# Shaping an antibody Fv against a DUF3343 protein

The target is a DUF3343 domain-containing protein from Eubacteriales: MRKKELRVIVSFSTTTQAIAMEEAAVSEGLEGRLIPIPLQITADCGLAWSEPVRTKEVLEKVLEEKHLEYDRMTELVI

The starting Fv, its heavy (HC) and light (LC) chains each numbered sequentially: VH: EVKLVESGGGLVQPGGSLKLSCAASGITISDYLMSWVRQTPEKRLEWVAYITRRNGYTYYPDTVKGRFTISRDNAKNSLYLQMSSLRSEDTAMYYCARDDYDYDYDSPMAVWGAGTTVTVSS VL: DIQMTQSPSSLSASLGGKVTITCKASQDIRGIYAWYQHKPGKGPRLLIQYGGTLGPDIPSRFTGSGSGRDYSFSISNLEPEDIAIYYCLQTMRGDTFGGGTQLEIK

Backbone model:
């Protein structure tokens, strides 16, 4: 069981967006992973990307450079 | 056992260059976020760079940006810090460090080497 | 940039005693901090990680707590091996260490 800590959460509008995010993240070596969407977040897709806060700037750069679509980015304790 | 060993420190003149190495054993270095951190003579710790795993996005504080380059060589399982335009303020003990990201928790800079000394002096 | 103001810069305590070190962040860091121990001839050792969680294989006599901008670190039942410099670190935005605290055991 993972201990709760503050994470950067990226939500998506479609499963296609979430899969595209995961493919890019694995290729670019991001530290995060896909998770079931937290209950605190309302989104159309049941998957979200969870990233360490320390690497938030890397996540933002990858999203921008790879032109990845997403719903919103927020910080949550999960 | 995971082990990180820094080398390449020495005495250089201001404006000079030096390349530090960090040899890793017990892990594949490209699977981890790796950092360089320095301890000044005043005993302050200062982060100077990190490189993300695999594709290797790099980040630097403004104090060294444009002068220092972090990189790695996967075949040699080694991390590097290329330093140029060195200043007296860069005099420090330089450490490499590895993050430990786990399903259960994230540990920033969980494993460190013993350091290598850089002295920038006329 | 987020500054970490660590105090005191040095302190002295007796074996078996307890000490507390504080760090104040210039901004809310929401528990994204760590504490390190540094001894001569070795690299720093992670003691406390995010949210005040103990690092791997770290004795429970080391504790970390705090929220917002105000964080503290304590060592109880002091041992001679605790002589070291202790540093806080924030990684909420960039990486910034506190100025360090030298602990002496008398």

All structures and binding effects described here are computed, not measured.

## CDR-H2 and the target's helices

The first trial, HC Asn55Arg + HC Tyr59Gln, is predicted to improve engagement of the target. HC Asn55 hydrogen-bonds to target Glu28, whereas arginine rests against target Ser27 and Glu28. HC Gln59 still touches target Val58 but loses the tyrosine's packing and backbone hydrogen bond at target Glu57. A positive charge may suit this acidic patch, although neither mutation is tested alone. The variant becomes the current lead.

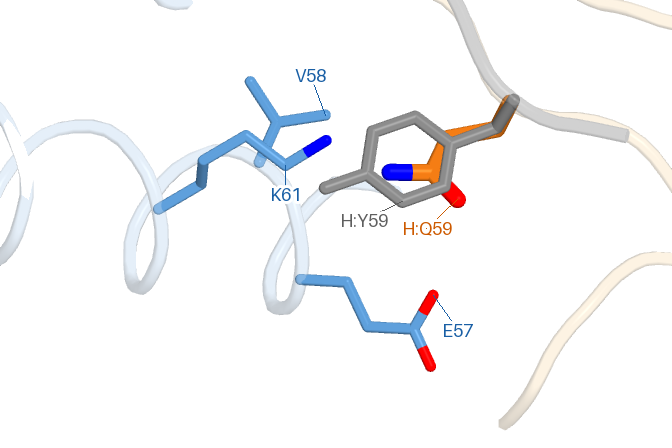
HC Tyr59Gln beside target Glu57, Val58 and Lys61, with the old side chain gray, the new one orange and target residues blue. Dashes in these pictures mark polar contacts in a single prediction; the description keeps to bonds found in a majority of the models.

When HC Leu33Glu + HC Gln59Tyr enters the current lead, predicted binding is greatly weakened. Beforehand, HC Leu33 lies against target Glu31 and HC Gln59 against target Val58. The variant cannot be placed reliably, so repulsion between the new glutamate and target Glu31 is only an inference.

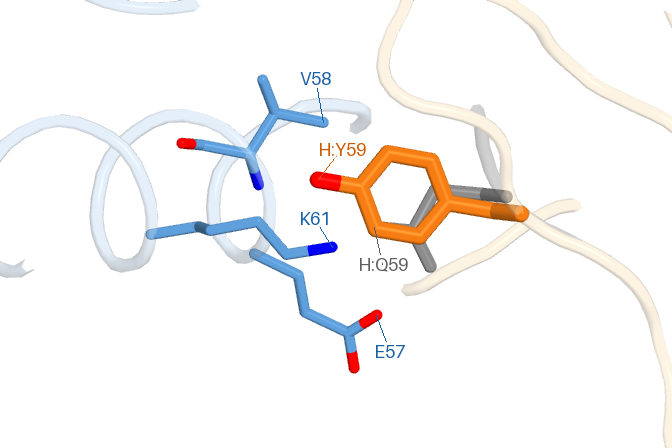
HC Gln59Tyr, overlaid on the earlier pose, near target Glu57, Val58 and Lys61.

Next to the current lead, the HC Tyr57Asp + LC Met92Thr variant is expected to bind far worse. HC Tyr57 spans target Glu28, Val58, Lys61 and Val62 and hydrogen-bonds to target Glu65, while LC Met92 covers target Leu6 and Val53. No dependable structure emerges, but both replacements are smaller, and aspartate would bring negative charge among glutamates.

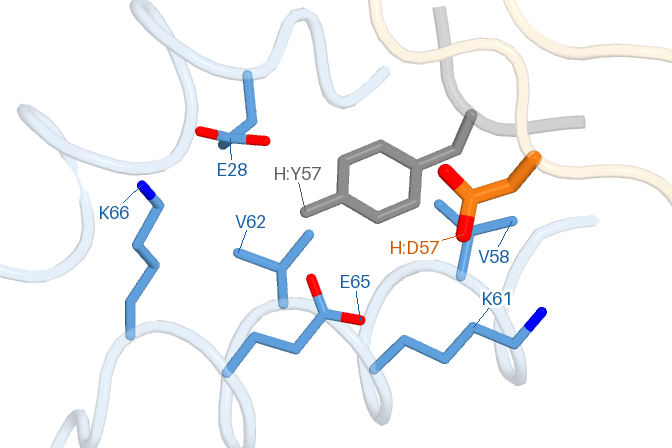
HC Tyr57Asp with target Glu28, Val58, Lys61, Val62 and Glu65.

Modelled binding under HC Tyr50Thr + HC Thr52Arg is severely impaired. Both original residues touch target Val58, and HC Tyr50 also meets target Thr55 and hydrogen-bonds to the backbone of target Arg54. The new arrangement is uncertain; losing the ring may leave a gap while arginine crowds the helix.

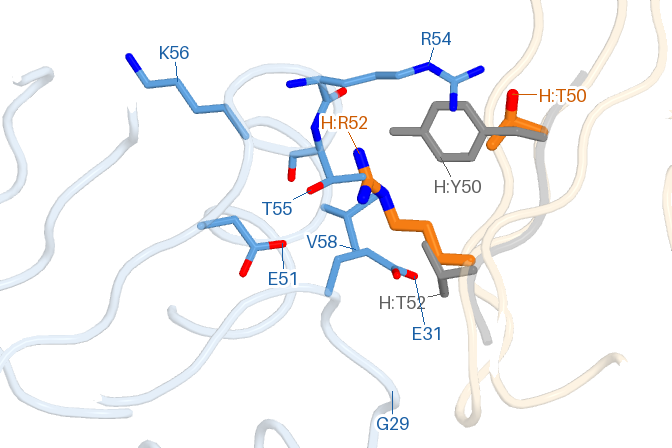
HC Tyr50Thr + HC Thr52Arg, overlaid on the earlier pose, near target Arg54, Thr55 and Val58.

## Around target Leu6, Gly29 and Arg54

The predicted outcome of HC Gln59Tyr + LC Met92Tyr is an improvement. The restored HC Tyr59 regains its packing and backbone hydrogen bond at target Glu57. LC Tyr92 covers target Leu6 and Val53 as methionine does and adds a hydrogen bond to target Glu75. A ring tipped with a hydroxyl plausibly suits this hydrophobic patch with its acidic edge. Elsewhere, HC Arg55 gains a salt bridge to target Glu65. Both mutations pass into the current lead.

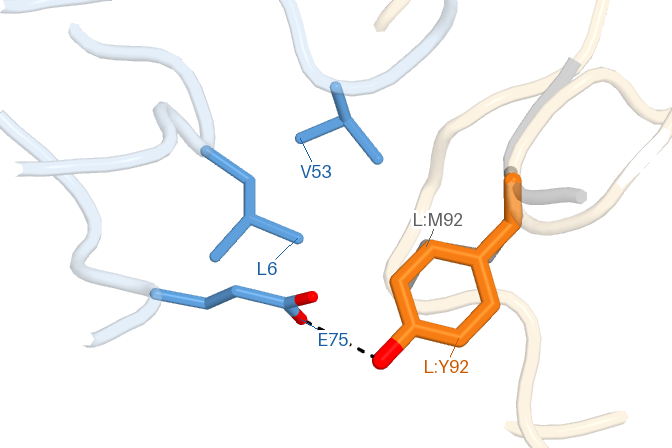
LC Met92Tyr with target Leu6, Val53 and Glu75.

Introducing HC Arg54Trp + HC Asp99Glu sharply weakens computed binding. Tryptophan lies against target Val26 and Gly29 but lacks the arginine's hydrogen bond to the Val26 backbone. HC Glu99 keeps the aspartate's salt bridge to target Arg54 and adds packing there. These modest changes do not explain so large a loss.

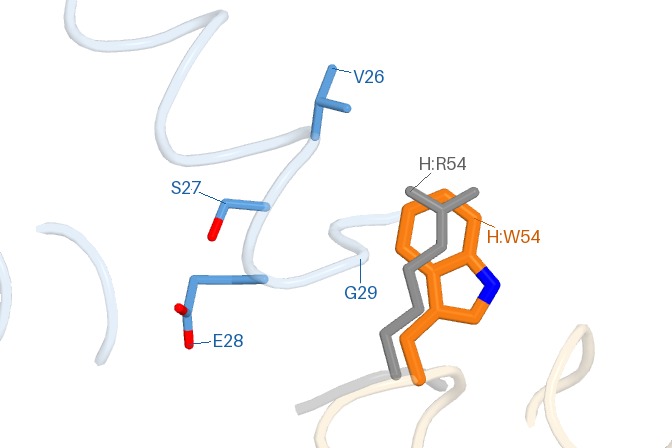
HC Arg54Trp beside target Val26 through Gly29.

Compared with the current lead, HC Arg54Asn + LC Tyr50Leu is predicted to bind much more weakly. Asparagine preserves the contacts with target Val26 and Gly29, and LC position 50 only grazes the target with either side chain. However, HC Arg53 loses its hydrogen bond to target Gly29 and HC Arg55 its packing against target Glu28, so the surrounding loop may be disturbed.

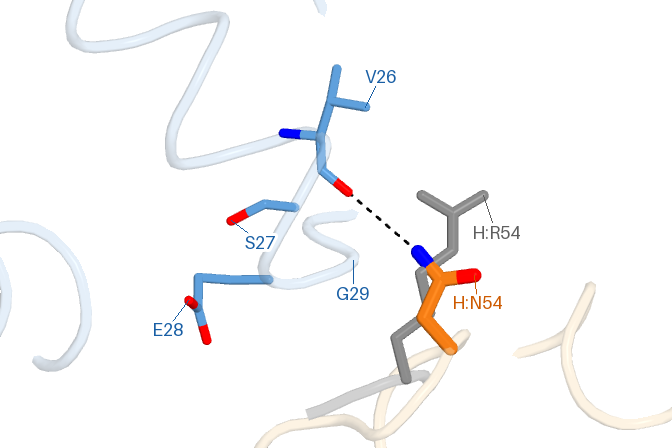
HC Arg54Asn beside target Val26 through Gly29.

Under LC Arg30Trp + LC Tyr50Leu, expected binding is essentially preserved. Tryptophan keeps the contact with target Leu6 and trades a salt bridge to target Glu75 for packing against target Val77, perhaps an even exchange. LC Leu50 again just brushes target Glu5, and its tolerance here hints that HC Arg54Asn drives the previous loss. Neither mutation is kept.

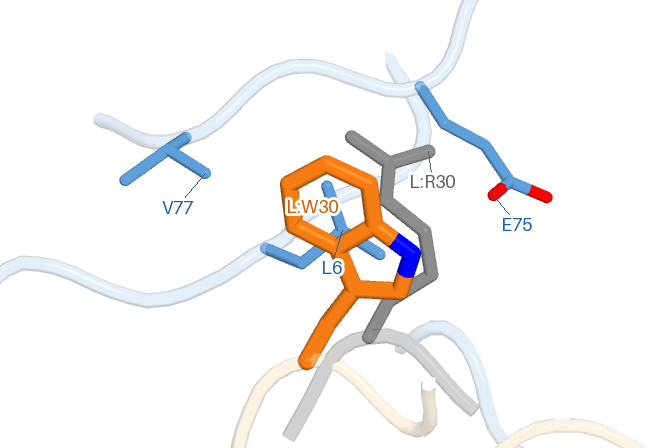
LC Arg30Trp with target Leu6, Glu75 and Val77.

## The heavy-chain loops and the target's charged side chains

The computed result of HC Leu33Asn + HC Tyr103Trp is a large loss of binding. Asparagine hydrogen-bonds to target Glu31, which leucine now scarcely reaches, and tryptophan lies against target Arg33 as tyrosine does. The local contacts offer no explanation, though farther away HC Tyr57 slips off target Val58 and LC Tyr92 off target Leu6.

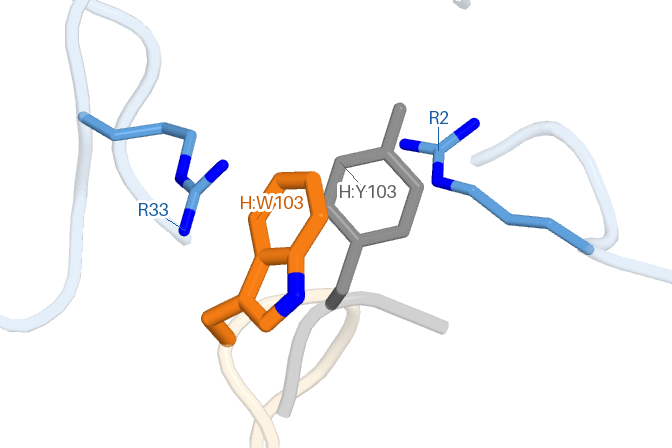
HC Tyr103Trp with target Arg2 and Arg33.

When HC Arg55Leu + LC Ile32Thr is introduced, predicted binding falls steeply. Leucine still touches target Glu28 but cannot form the arginine's salt bridges to target Glu28 and Glu65. Threonine retains the isoleucine's contact with target Leu6 but not with Val53. Lost charge pairing and reduced hydrophobic cover may both contribute.

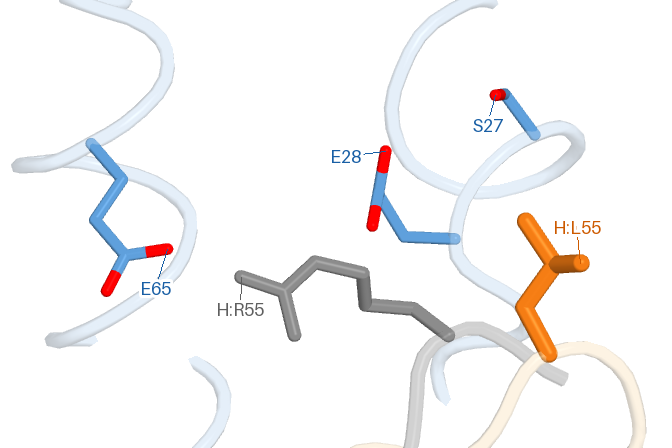
HC Arg55Leu with target Ser27, Glu28 and Glu65.

Against the current lead, HC Tyr59Leu + HC Asp99Leu is modelled as binding far worse. HC Leu59 stays against target Glu57 and Val58 without the tyrosine's hydrogen bond. HC Leu99 replaces a salt bridge to target Arg54 with simple packing, probably a poor way to accommodate a charged group.

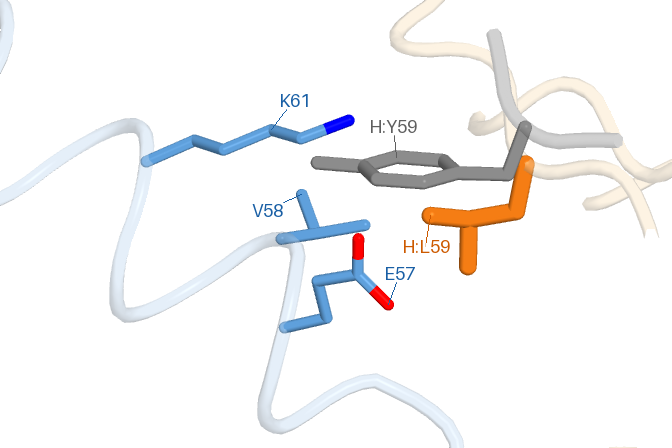
HC Tyr59Leu with target Glu57, Val58 and Lys61.

Predicted binding under HC Tyr101Phe + HC Tyr103Arg is strongly impaired. Phenylalanine maintains the packing against target Glu31 and Pro52. HC Arg103 finds no lasting partner, whereas the tyrosine rests on target Arg33; like charges may keep the arginines apart.

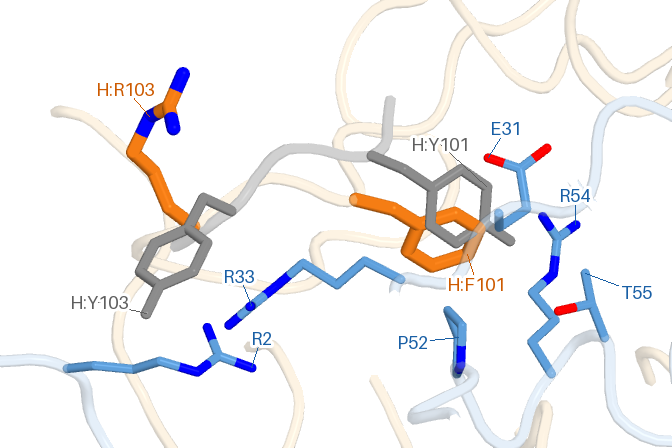
HC Tyr101Phe + HC Tyr103Arg with target Arg2, Glu31, Arg33 and Pro52.

## The target's Gly29 turn and the light-chain patch

The expected outcome of HC Arg54Pro + HC Pro108Asp is a heavy loss. Proline gives up the hydrogen bond to target Val26 and hardly reaches target Gly29, while neighboring HC Arg53 and Arg55 shed contacts, suggesting a distorted loop. HC Pro108 skims target Arg54, but the aspartate makes no stable contact despite its complementary charge.

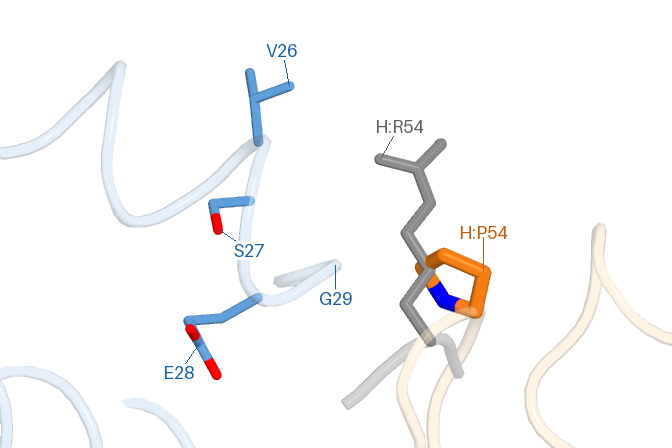
HC Arg54Pro beside target Val26 through Gly29.

With HC Arg54Ile + LC Arg30His in the current lead, computed binding improves. Isoleucine fits against target Glu28 and Gly29, forgoing the hydrogen bond to target Val26. Histidine stays on target Leu6 without the salt bridge to target Glu75. HC Arg55 gains a backbone-to-backbone hydrogen bond with target Glu28, although it and HC Tyr57 lose their polar links to target Glu65. A closer fit at the turn may outweigh these losses, but the contacts do not settle it. Both mutations are carried forward.

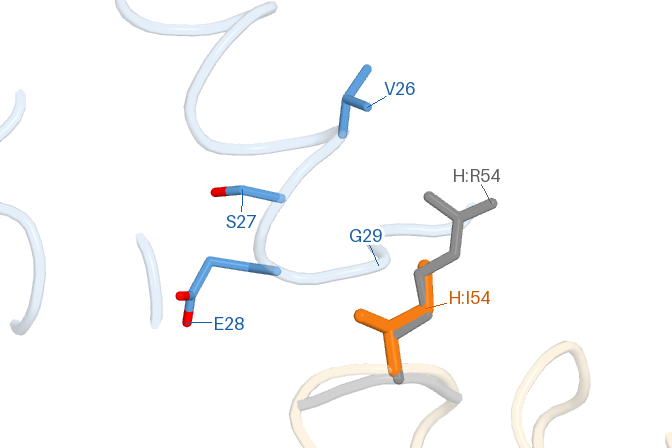
HC Arg54Ile beside target Val26 through Gly29.

Next to this lead, HC Ile54Ser + LC Tyr92Met is predicted to bind far worse. The small serine makes only glancing contact with target Glu28 and Gly29, and HC Arg53 and Arg55 lose hydrogen bonds to that backbone. Methionine retains target Leu6 and Val53 but releases Glu75. Either change could account for the drop.

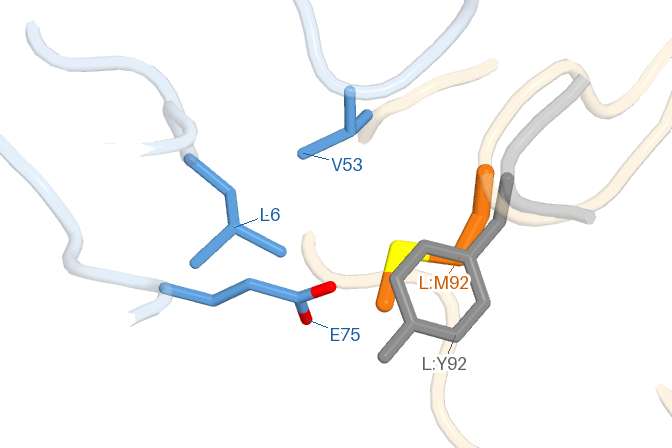
LC Tyr92Met with target Leu6, Val53 and Glu75.

## From target Arg54 to Val58

Modelled binding under LC Thr91Glu + LC Arg93Asp is impaired. Glutamate adds a salt bridge to target Arg54, which threonine merely touches. Aspartate removes the arginine's unfavorable proximity to target Lys56, but also its salt bridge to target Glu75, and finds no steady partner. The gain may count for little because HC Asp99 and LC Asp95 already pair with target Arg54.

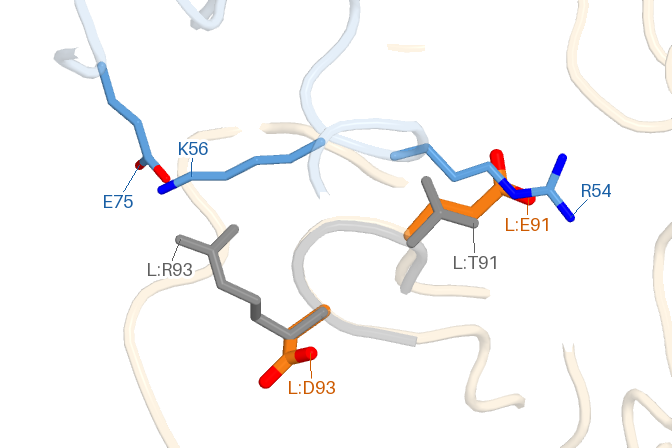
LC Thr91Glu + LC Arg93Asp with target Arg54, Lys56 and Glu75.

The predicted effect of HC Thr52Leu + HC Met109Asp on engagement is a large loss. HC Thr52 sits against target Val58, and HC Met109 lies at the fringe of target Arg54. No trustworthy complex results. Leucine, like arginine earlier, may be too bulky at HC position 52, or aspartate may unsettle the base of CDR-H3.

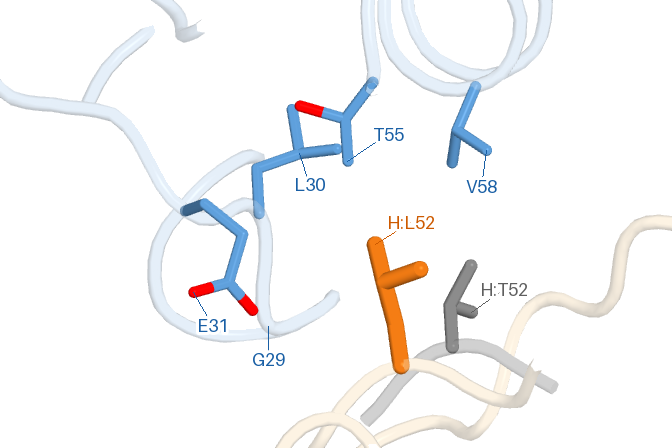
HC Thr52Leu with target Gly29, Leu30, Glu31, Thr55 and Val58.

## What this target wants from a binder

The best design carries HC Arg54Ile + HC Asn55Arg + LC Arg30His + LC Met92Tyr and is predicted to bind far better than the starting Fv: VH: EVKLVESGGGLVQPGGSLKLSCAASGITISDYLMSWVRQTPEKRLEWVAYITRIRGYTYYPDTVKGRFTISRDNAKNSLYLQMSSLRSEDTAMYYCARDDYDYDYDSPMAVWGAGTTVTVSS VL: DIQMTQSPSSLSASLGGKVTITCKASQDIHGIYAWYQHKPGKGPRLLIQYGGTLGPDIPSRFTGSGSGRDYSFSISNLEPEDIAIYYCLQTYRGDTFGGGTQLEIK

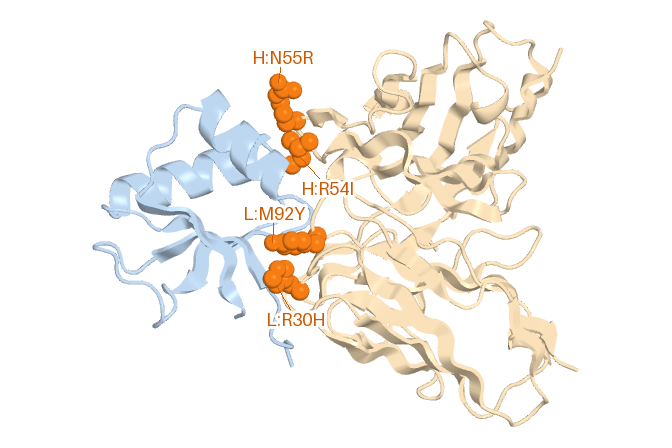
The final complex, with the target pale blue, the binder pale orange and side chains that differ from the start as orange spheres.

Because mutations come in pairs, preferences at single positions remain inferences. The predictions favor tyrosines at HC positions 50, 57 and 59, with a compact HC Thr52, along the target helix bearing Glu57 to Val62. At target Glu28 and Gly29, they favor isoleucine at HC position 54, flanked by arginines that bond to the target backbone, with HC Arg55 also pairing with Glu28.

The target's arginines call for acids or rings: HC Asp99 and LC Asp95 at target Arg54, HC Asp106 at target Arg7, and HC Tyr103 at target Arg33. Around target Leu6, Val53 and Glu75, the models favor LC Tyr92 beside a positive LC Arg93, while LC position 30 appears more permissive.

The predictions argue against acids facing the target's glutamates, a positive charge beside target Arg33, bulk at HC position 52, and leucine in place of the salt-bridging HC Arg55 or Asp99. They also warn that an added contact need not help when the rest of the interface shifts around it.